Tuning a minibinder against a response regulator

The target is a response regulator from Anthocerotibacteraceae, possibly just one domain of the full protein.

Target sequence: MQKKLIVDQILFVDDDPAQCFLIKHCLSKDYQVTTAANVAEALVILQQLRPALVITDIVMPQASGFELAKAIQASDHAGQFPIVFISGENSLANRINSYRSGGEYFMSKPWSREELLAMVASSLRRSRNSRPLAMA

Starting 79-residue minibinder: MERSREEIRERLRRIFEKLKRSGDIDEAVEELIELFKEFSLKPSEEMLRSFVRAYMEYSKDGNDEEVFEALFEYLVQQQ

Computed backbone of the complex, before any changes:
């Protein structure tokens, strides 16, 4: 049991305050969750925090989750963690754009707690397995 | 304190059961505001409205219980 030494940090980006609280409610037993209400706030947080996973809503005021992913790709964070997109609109275009924007996975709203937990665990496991191991 | 939390939970369930039948978001938000006031809490109407909309959205797939529990936790944390 990993009680207090290493807890994966997740950044969740959504302008909907209930969604932010709901994500914290579901994930905080197992992960450290930080939330941002928009892309600008998320980018400020990323200057101070290196999360293991970013989950972002697609549609937000002023800038989309796709724009966040593009900004991450253009930064020192590029390739450092998976990005998962969440949307209330599960259109073919959104799914295609998610993968083209460097997203590892697309999850529809509404989601179940079981789906969320499975997606997070899977994304973190795949990220570990696909990154070069650090020189011991 | 346990009795108060159980009473709050039961009151929330009645509000959301009515919401499920009526679809009346504004009424549910008003009832939540009154509930928070009864327990001397100052809720954000924006936050409550967001929860009510999430509840209705997640009810379409039967995932509304997690939203209910999250709102209950939010209310308890306001004490």
């Amino acid at each position: 049991m990993q009680k207090k030494l290493i807890v994966d940090q997740i950044l969740f980006v959504d302008d909907d305050p209930a969604q932010c609280f709901l994500i914290k409610h579901c994930l905080s037993k197992d992960y450290q969750v930080t939330t941002a209400a928009n892309v600008a706030e998320a980018l400020v947080i990323l200057q101070q925090l290196r999360p293991a996973l970013v989950i972002t809503d697609i549609v937000m005021p002023q800038a989309s989750g796709f724009e966040l992913a593009k900004a991450i790709q253009a930064s020192d964070h590029a390739g450092q963690f998976p990005i998962v997109f969440i949307s209330g609109e599960n259109s073919l275009a959104n799914r295609i754009n998610s993968y083209r924007s460097g997203g590892e996975y697309f999850m529809s709203k509404p989601w179940s707690r079981e789906e969320l937990l499975a997606m997070v665990a899977s994304s973190l496991r795949r990220s570990r397995n696909s990154r070069p191991l650090a020189m011991a | 304190m346990e009795r108060s939390r159980e009473e709050i939970r039961e009151r929330l369930r009645r509000i959301f059961e009515k919401l499920k039948r009526s679809g009346d978001i504004d009424e549910a938000v008003e009832e939540l505001i009154e509930l928070f006031k009864e327990f001397s809490l100052k809720p954000s109407e924006e936050m409550l409205r967001s929860f009510v909309r999430a509840y209705m959205e997640y009810s379409k797939d039967g995932n509304d219980e997690e939203v209910f529990e999250a709102l209950f936790e939010y209310l308890v944390q306001q004490q």

The target site combines a helical stretch (Pro17, Ala18, Gln19, Phe21, Leu22, His25, Cys26) with the adjoining Asp16, a loop from Lys109 to Ser112, and helical Arg113 and Glu115. The binder meets it with helices 3 and 4. All structures and outcomes here are computed predictions, untested by experiment. Each candidate is made from the template, meaning the best design so far.

1. The binder edits are phenylalanine 51 to tyrosine and aspartate 61 to glutamate, both in helix 3. Phe51 rests on target Ala18 and Phe21, and Asp61 on target Pro110. In this binder, the pair greatly reduces predicted binding. No reliable pose emerges; a hydroxyl may suit that nonpolar patch poorly, but neither edit is isolated.

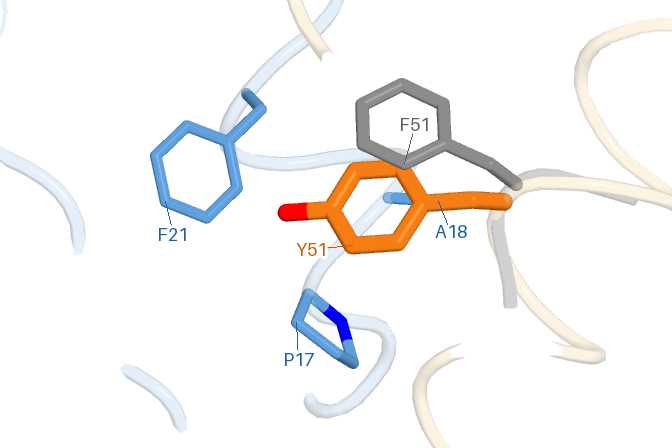
Phenylalanine 51 to tyrosine, with the old side chain gray, the new one orange, and target Pro17, Ala18 and Phe21 blue. The close-ups each come from a single predicted structure, whose polar contacts are dashed; a bond that most other predictions lack is treated as absent in the text.

2. Next come phenylalanine 51 to methionine, tyrosine 58 to phenylalanine and glutamate 69 to aspartate. Tyr58, in helix 3, hydrogen-bonds to target Gln19 and Trp111 and lies against Leu22 and Pro110; Glu69 grazes target His25. Placed in the template, these edits shift modelled binding very unfavorably. The complex cannot be placed confidently, though losing the Phe51 ring is one possible cause.

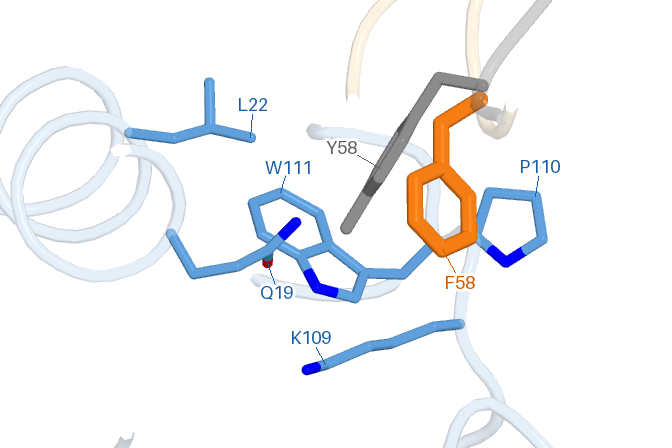
Tyrosine 58 to phenylalanine, laid onto the earlier pose, near target Gln19, Leu22, Pro110 and Trp111.

3. This candidate changes alanine 54 to leucine in helix 3 and glutamate 66 to aspartate in helix 4. Ala54 hardly reaches target Gln19, while Glu66 touches target Leu22 and Cys26, hydrogen-bonds to His25 and forms a salt bridge with Arg113. The computed result is much tighter binding, and both edits carry forward. Leu54 covers target Ala18, Gln19 and Leu22, plausibly filling space that alanine leaves empty. The shorter Asp66 keeps the salt bridge but gives up the Leu22 contact and the His25 hydrogen bond.

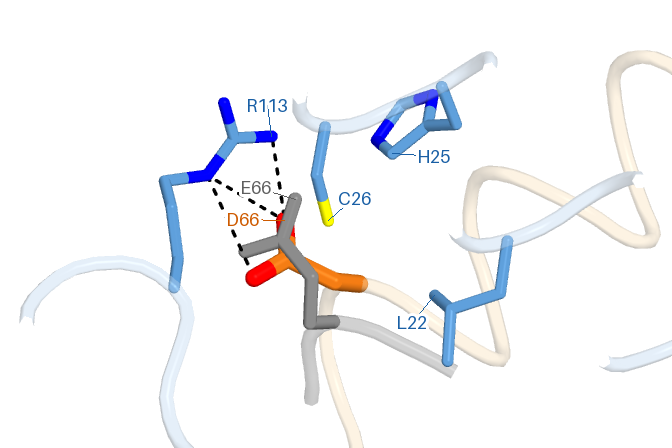
Glutamate 66 to aspartate, with target Leu22, His25, Cys26 and Arg113.

4. The edits are glutamate 34 to glutamine, off the interface, aspartate 61 to alanine and asparagine 63 to lysine. Asp61 now only brushes target Pro110, and Asn63 in helix 4 touches target Ser112. Set against the template, this variant has superior predicted binding and replaces it. Ala61 settles on Pro110, while Lys63 lies along target Pro110 to Ser112, hydrogen-bonds to the Pro110 backbone and pairs with target Glu115. Lysine's reach and positive charge probably contribute.

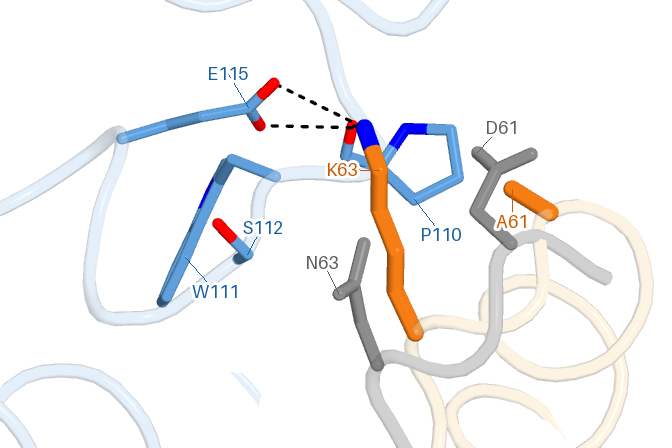
Asparagine 63 to lysine and aspartate 61 to alanine, with target Pro110, Trp111, Ser112 and Glu115.

5. Glutamate 46 to arginine, at a position without steady target contact, accompanies tyrosine 58 to tryptophan, which replaces the hydrogen-bond partner of target Gln19 and Trp111. With both in place, predicted binding is weaker than the template's. Trp58 reaches target Lys109 but makes neither bond, and binder Leu54 loses target Gln19 and Leu22. The larger ring may disturb nearby packing.

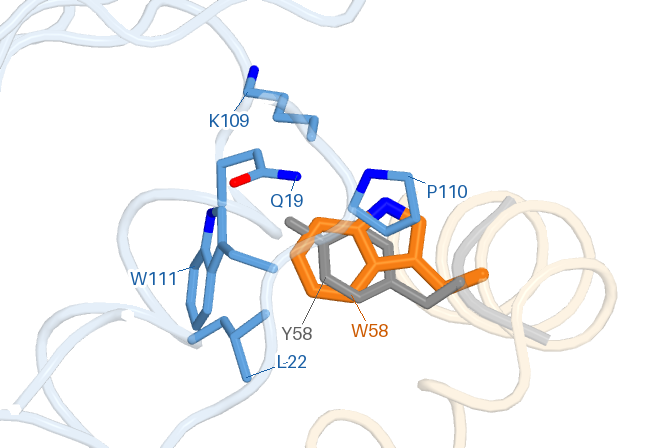
Tyrosine 58 to tryptophan, with target Gln19, Leu22, Lys109, Pro110 and Trp111.

6. Serine 4 to arginine, off the interface in helix 1, is paired with tyrosine 58 to tryptophan at the target loop. In this binder, they reduce computed binding. Trp58 makes the same contacts as before, while binder Leu54 and Val67 lose target Leu22 and binder Lys63 loses target Ser112, again suggesting that neighbors adjust to the ring.

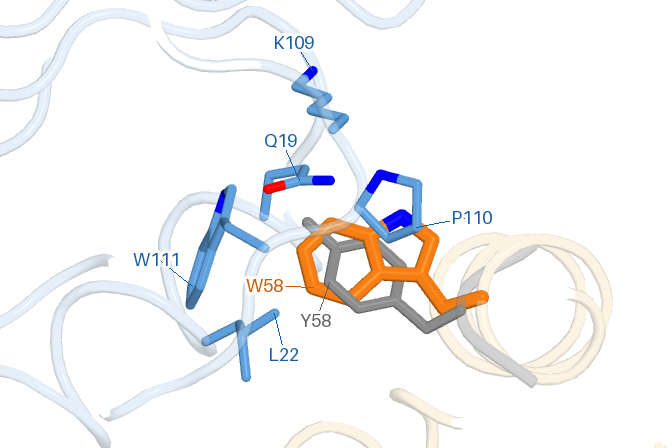
Tyrosine 58 to tryptophan, beside target Gln19, Leu22 and Lys109 to Trp111.

7. Here isoleucine 33 to leucine and serine 50 to alanine join tyrosine 58 to tryptophan. Ile33 has no steady target contact; Ser50 touches target Pro17 and Ala18. Placed in the template, the three leave predicted binding about where it was, and none is kept. Ala50 only skims the target, and the preceding candidate's contact losses recur, so contacts do not explain the different outcome.

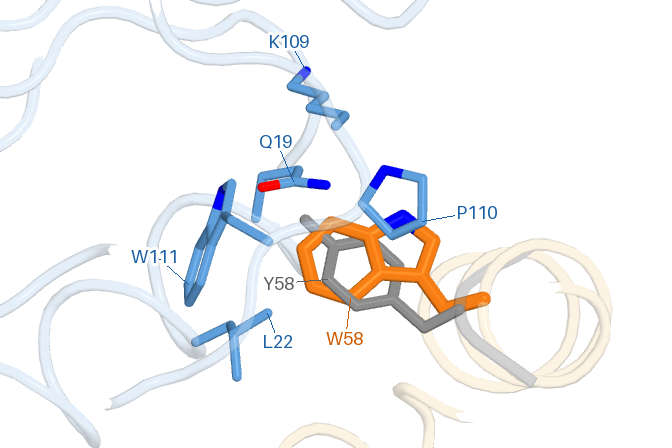
Tyrosine 58 to tryptophan, among target Gln19, Leu22, Pro110 and Trp111.

8. The edits are glutamate 57 to lysine, glutamate 73 to asparagine and tyrosine 74 to histidine. Glu57 grazes target Lys109 and Pro110; in helix 4, Glu73 hydrogen-bonds to target His25 and Tyr74 leans on target Phe21. The calculation gives weaker binding. Asn73 keeps the hydrogen bond but packs less, and His74 still meets Phe21. A more polar ring there, or a positive charge near Lys109, could be responsible.

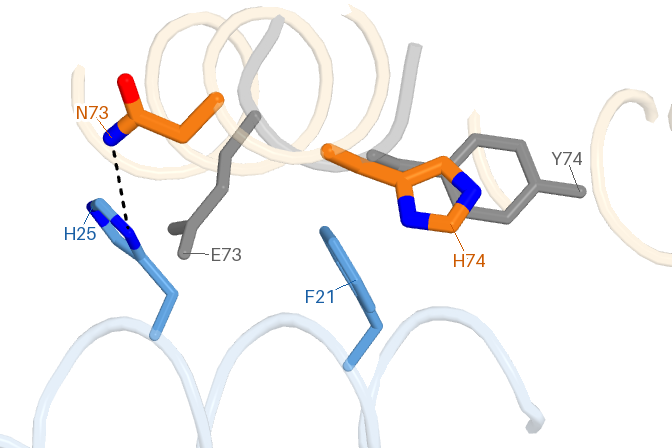
Glutamate 73 to asparagine and tyrosine 74 to histidine, with target Phe21 and His25.

9. This candidate takes tyrosine 58 to glutamine, alanine 61 to tyrosine and tyrosine 74 to phenylalanine. The first two old residues share target Pro110, and the third touches target Phe21. Against the template, its modelled binding is far inferior. Tyr61 and Phe74 keep those partners, but Gln58 scarcely reaches target Leu22, Pro110 or Trp111, suggesting that this surface needs a broad ring.

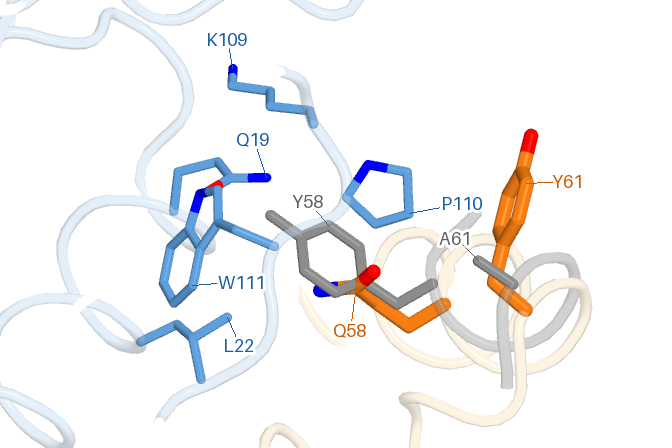
Tyrosine 58 to glutamine and alanine 61 to tyrosine, with target Leu22, Pro110 and Trp111.

10. Glutamate 30 to glutamine, off the interface in helix 2, comes with tyrosine 58 to tryptophan, between the target's helix and loop. With these in place, binding is predicted to be weaker. Binder Leu54 and Val67 again lose target Leu22, a possible cost of the added bulk.

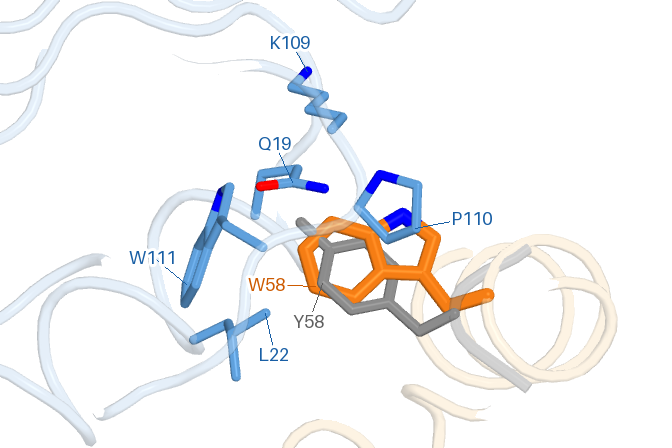
Tyrosine 58 to tryptophan, near target Gln19, Leu22, Lys109 and Trp111.

11. The edits are leucine 41 to isoleucine, in a binder loop without steady target contact, and tyrosine 58 to phenylalanine, removing the hydroxyl from the partner of target Gln19 and Trp111. In this binder, they do not appreciably alter predicted binding, and the template stays. Phe58 loses both hydrogen bonds yet still covers target Leu22, Pro110 and Trp111, so the ring seems to matter more than the hydroxyl.

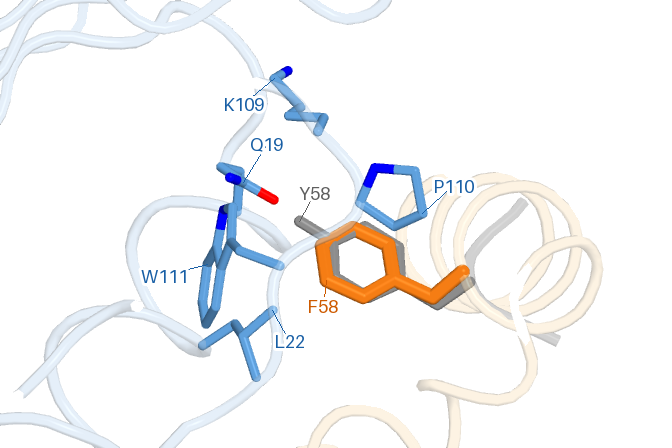
Tyrosine 58 to phenylalanine, with target Gln19, Leu22, Pro110 and Trp111.

12. Helix 4 receives lysine 63 to alanine, aspartate 66 to asparagine and tyrosine 74 to leucine. The old residues engage, respectively, the target's loop and Glu115, its Cys26 and Arg113, and its Phe21. In the template, these edits shift computed binding sharply for the worse. Ala63 loses the salt bridge and backbone hydrogen bond, Asn66 loses Cys26 and its bond to the Arg113 backbone, and Leu74 still touches Phe21. Removing both charged anchors is a likely cause.

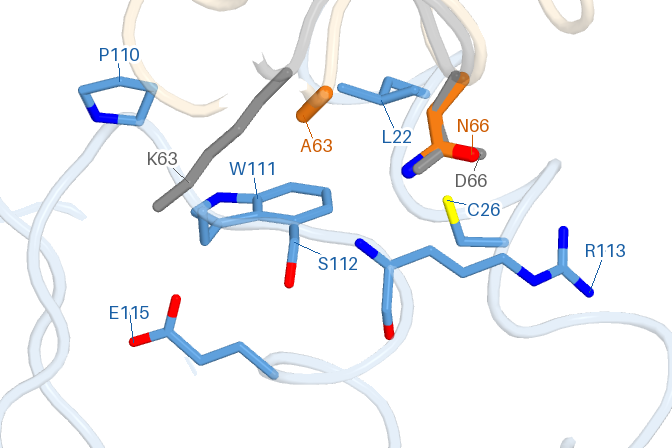
Aspartate 66 to asparagine and lysine 63 to alanine, with target Cys26, Pro110, Arg113 and Glu115.

13. Glutamate 69 to glutamine and glutamate 73 to proline both sit by target His25, which Glu69 brushes and Glu73 hydrogen-bonds. The computed outcome is much weaker binding. Pro73 loses that bond and, lacking a backbone amide hydrogen, probably distorts helix 4.

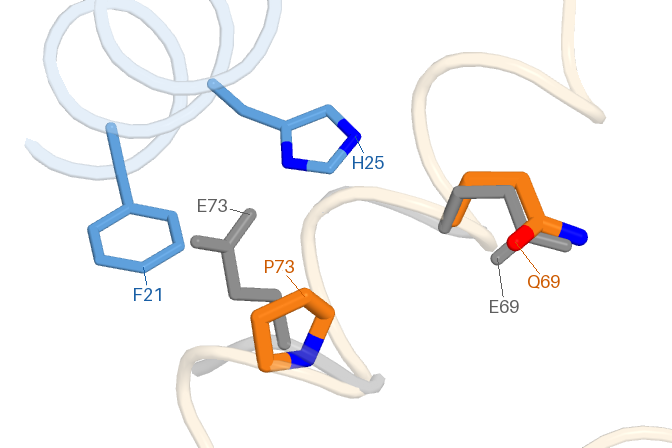
Glutamate 73 to proline and glutamate 69 to glutamine, with target Phe21 and His25.

14. The edits are serine 50 to valine, tyrosine 74 to methionine and glutamine 77 to threonine. Ser50 sits against target Pro17 and Ala18; Tyr74 contacts target Phe21, which Gln77 grazes. Compared with the template, predicted binding is far inferior. There is no dependable pose to interpret, although branched valine might crowd a close approach.

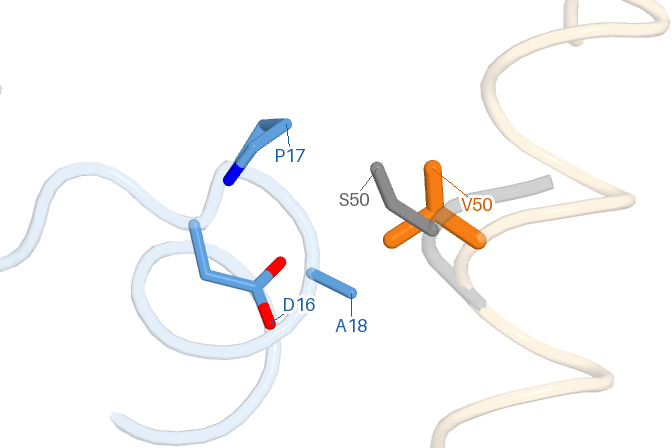
Serine 50 to valine, with target Asp16, Pro17 and Ala18.

15. Phenylalanine 36 to alanine, in helix 2 without steady target contact, accompanies tyrosine 58 to tryptophan, where the old ring covers target Leu22, Pro110 and Trp111. With both in place, predicted binding is stronger, and this becomes the template. Trp58 adds target Lys109, as in every tryptophan candidate, so contacts do not explain the gain. Removing Phe36 might let the binder's helices settle differently, but that edit is never tested alone.

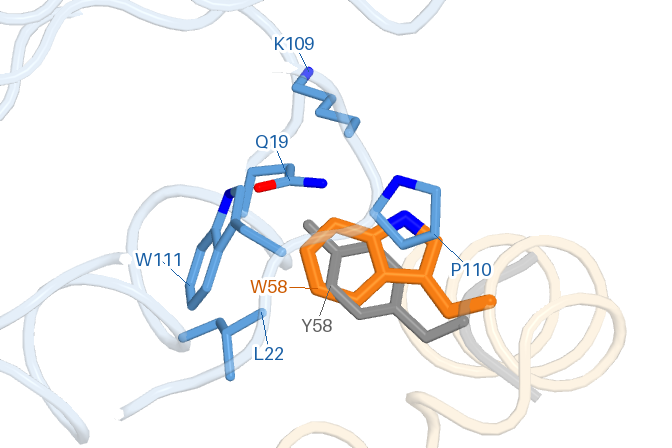
Tyrosine 58 to tryptophan, alongside target Leu22, Lys109, Pro110 and Trp111.

16. Phenylalanine 51 to glutamine and tyrosine 74 to glutamine replace two rings that touch target Phe21. In this binder, they greatly reduce modelled binding. Gln51 keeps target Ala18 but loses Phe21, while Gln74 still reaches it. Polar amides probably cover this hydrophobic patch poorly.

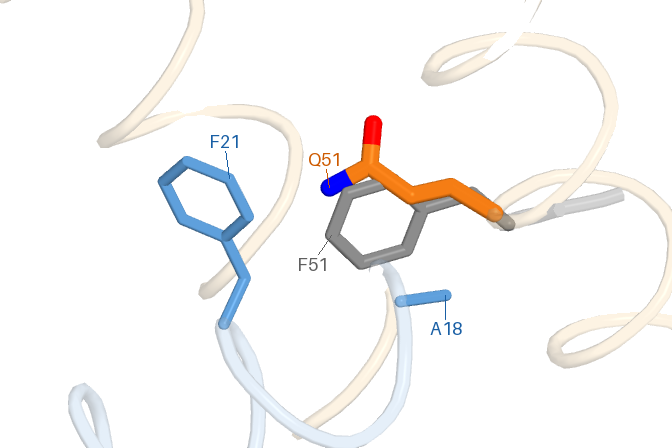
Phenylalanine 51 to glutamine, with target Ala18 and Phe21.

The best design is candidate 15, which also carries the edits of candidates 3 and 4. Its interface is confidently modelled, and its predicted binding is far better than the starting design's.

Final sequence: MERSREEIRERLRRIFEKLKRSGDIDEAVEELIQLAKEFSLKPSEEMLRSFVRLYMEWSKAGKDEDVFEALFEYLVQQQ

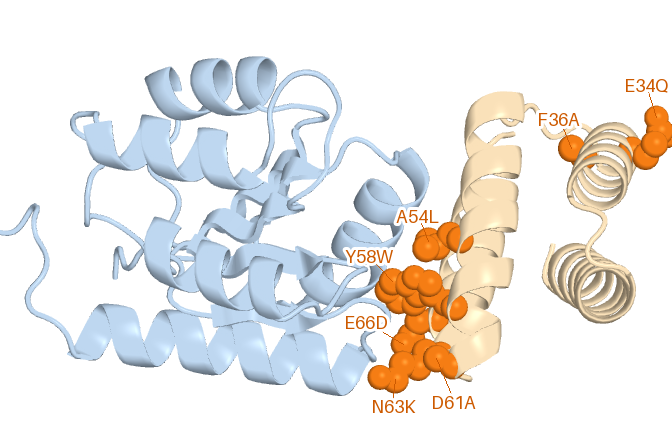
The final complex, with the target pale blue, the binder pale orange and side chains that differ from the start as orange spheres.

Against the target's helix, the predictions favor a largely nonpolar binder face: Met47 on Pro17 and Ala18, Leu54 on Ala18 and Gln19, Ala70 on Leu22 and His25, and the rings of Phe51 and Tyr74 on Phe21. At the target's loop they favor an aromatic residue at binder position 58, with tryptophan coming out ahead only alongside Ala36. Binder Lys63 and Asp66 supply complementary charges near target Glu115 and Arg113, plus hydrogen bonds to the target backbone.

Because edits always come in groups, the things to avoid are inferences: polar replacements for the binder's rings at 51, 58 and 74, neutralizing 63 and 66 together, proline in helix 4, and perhaps a branched side chain at 50.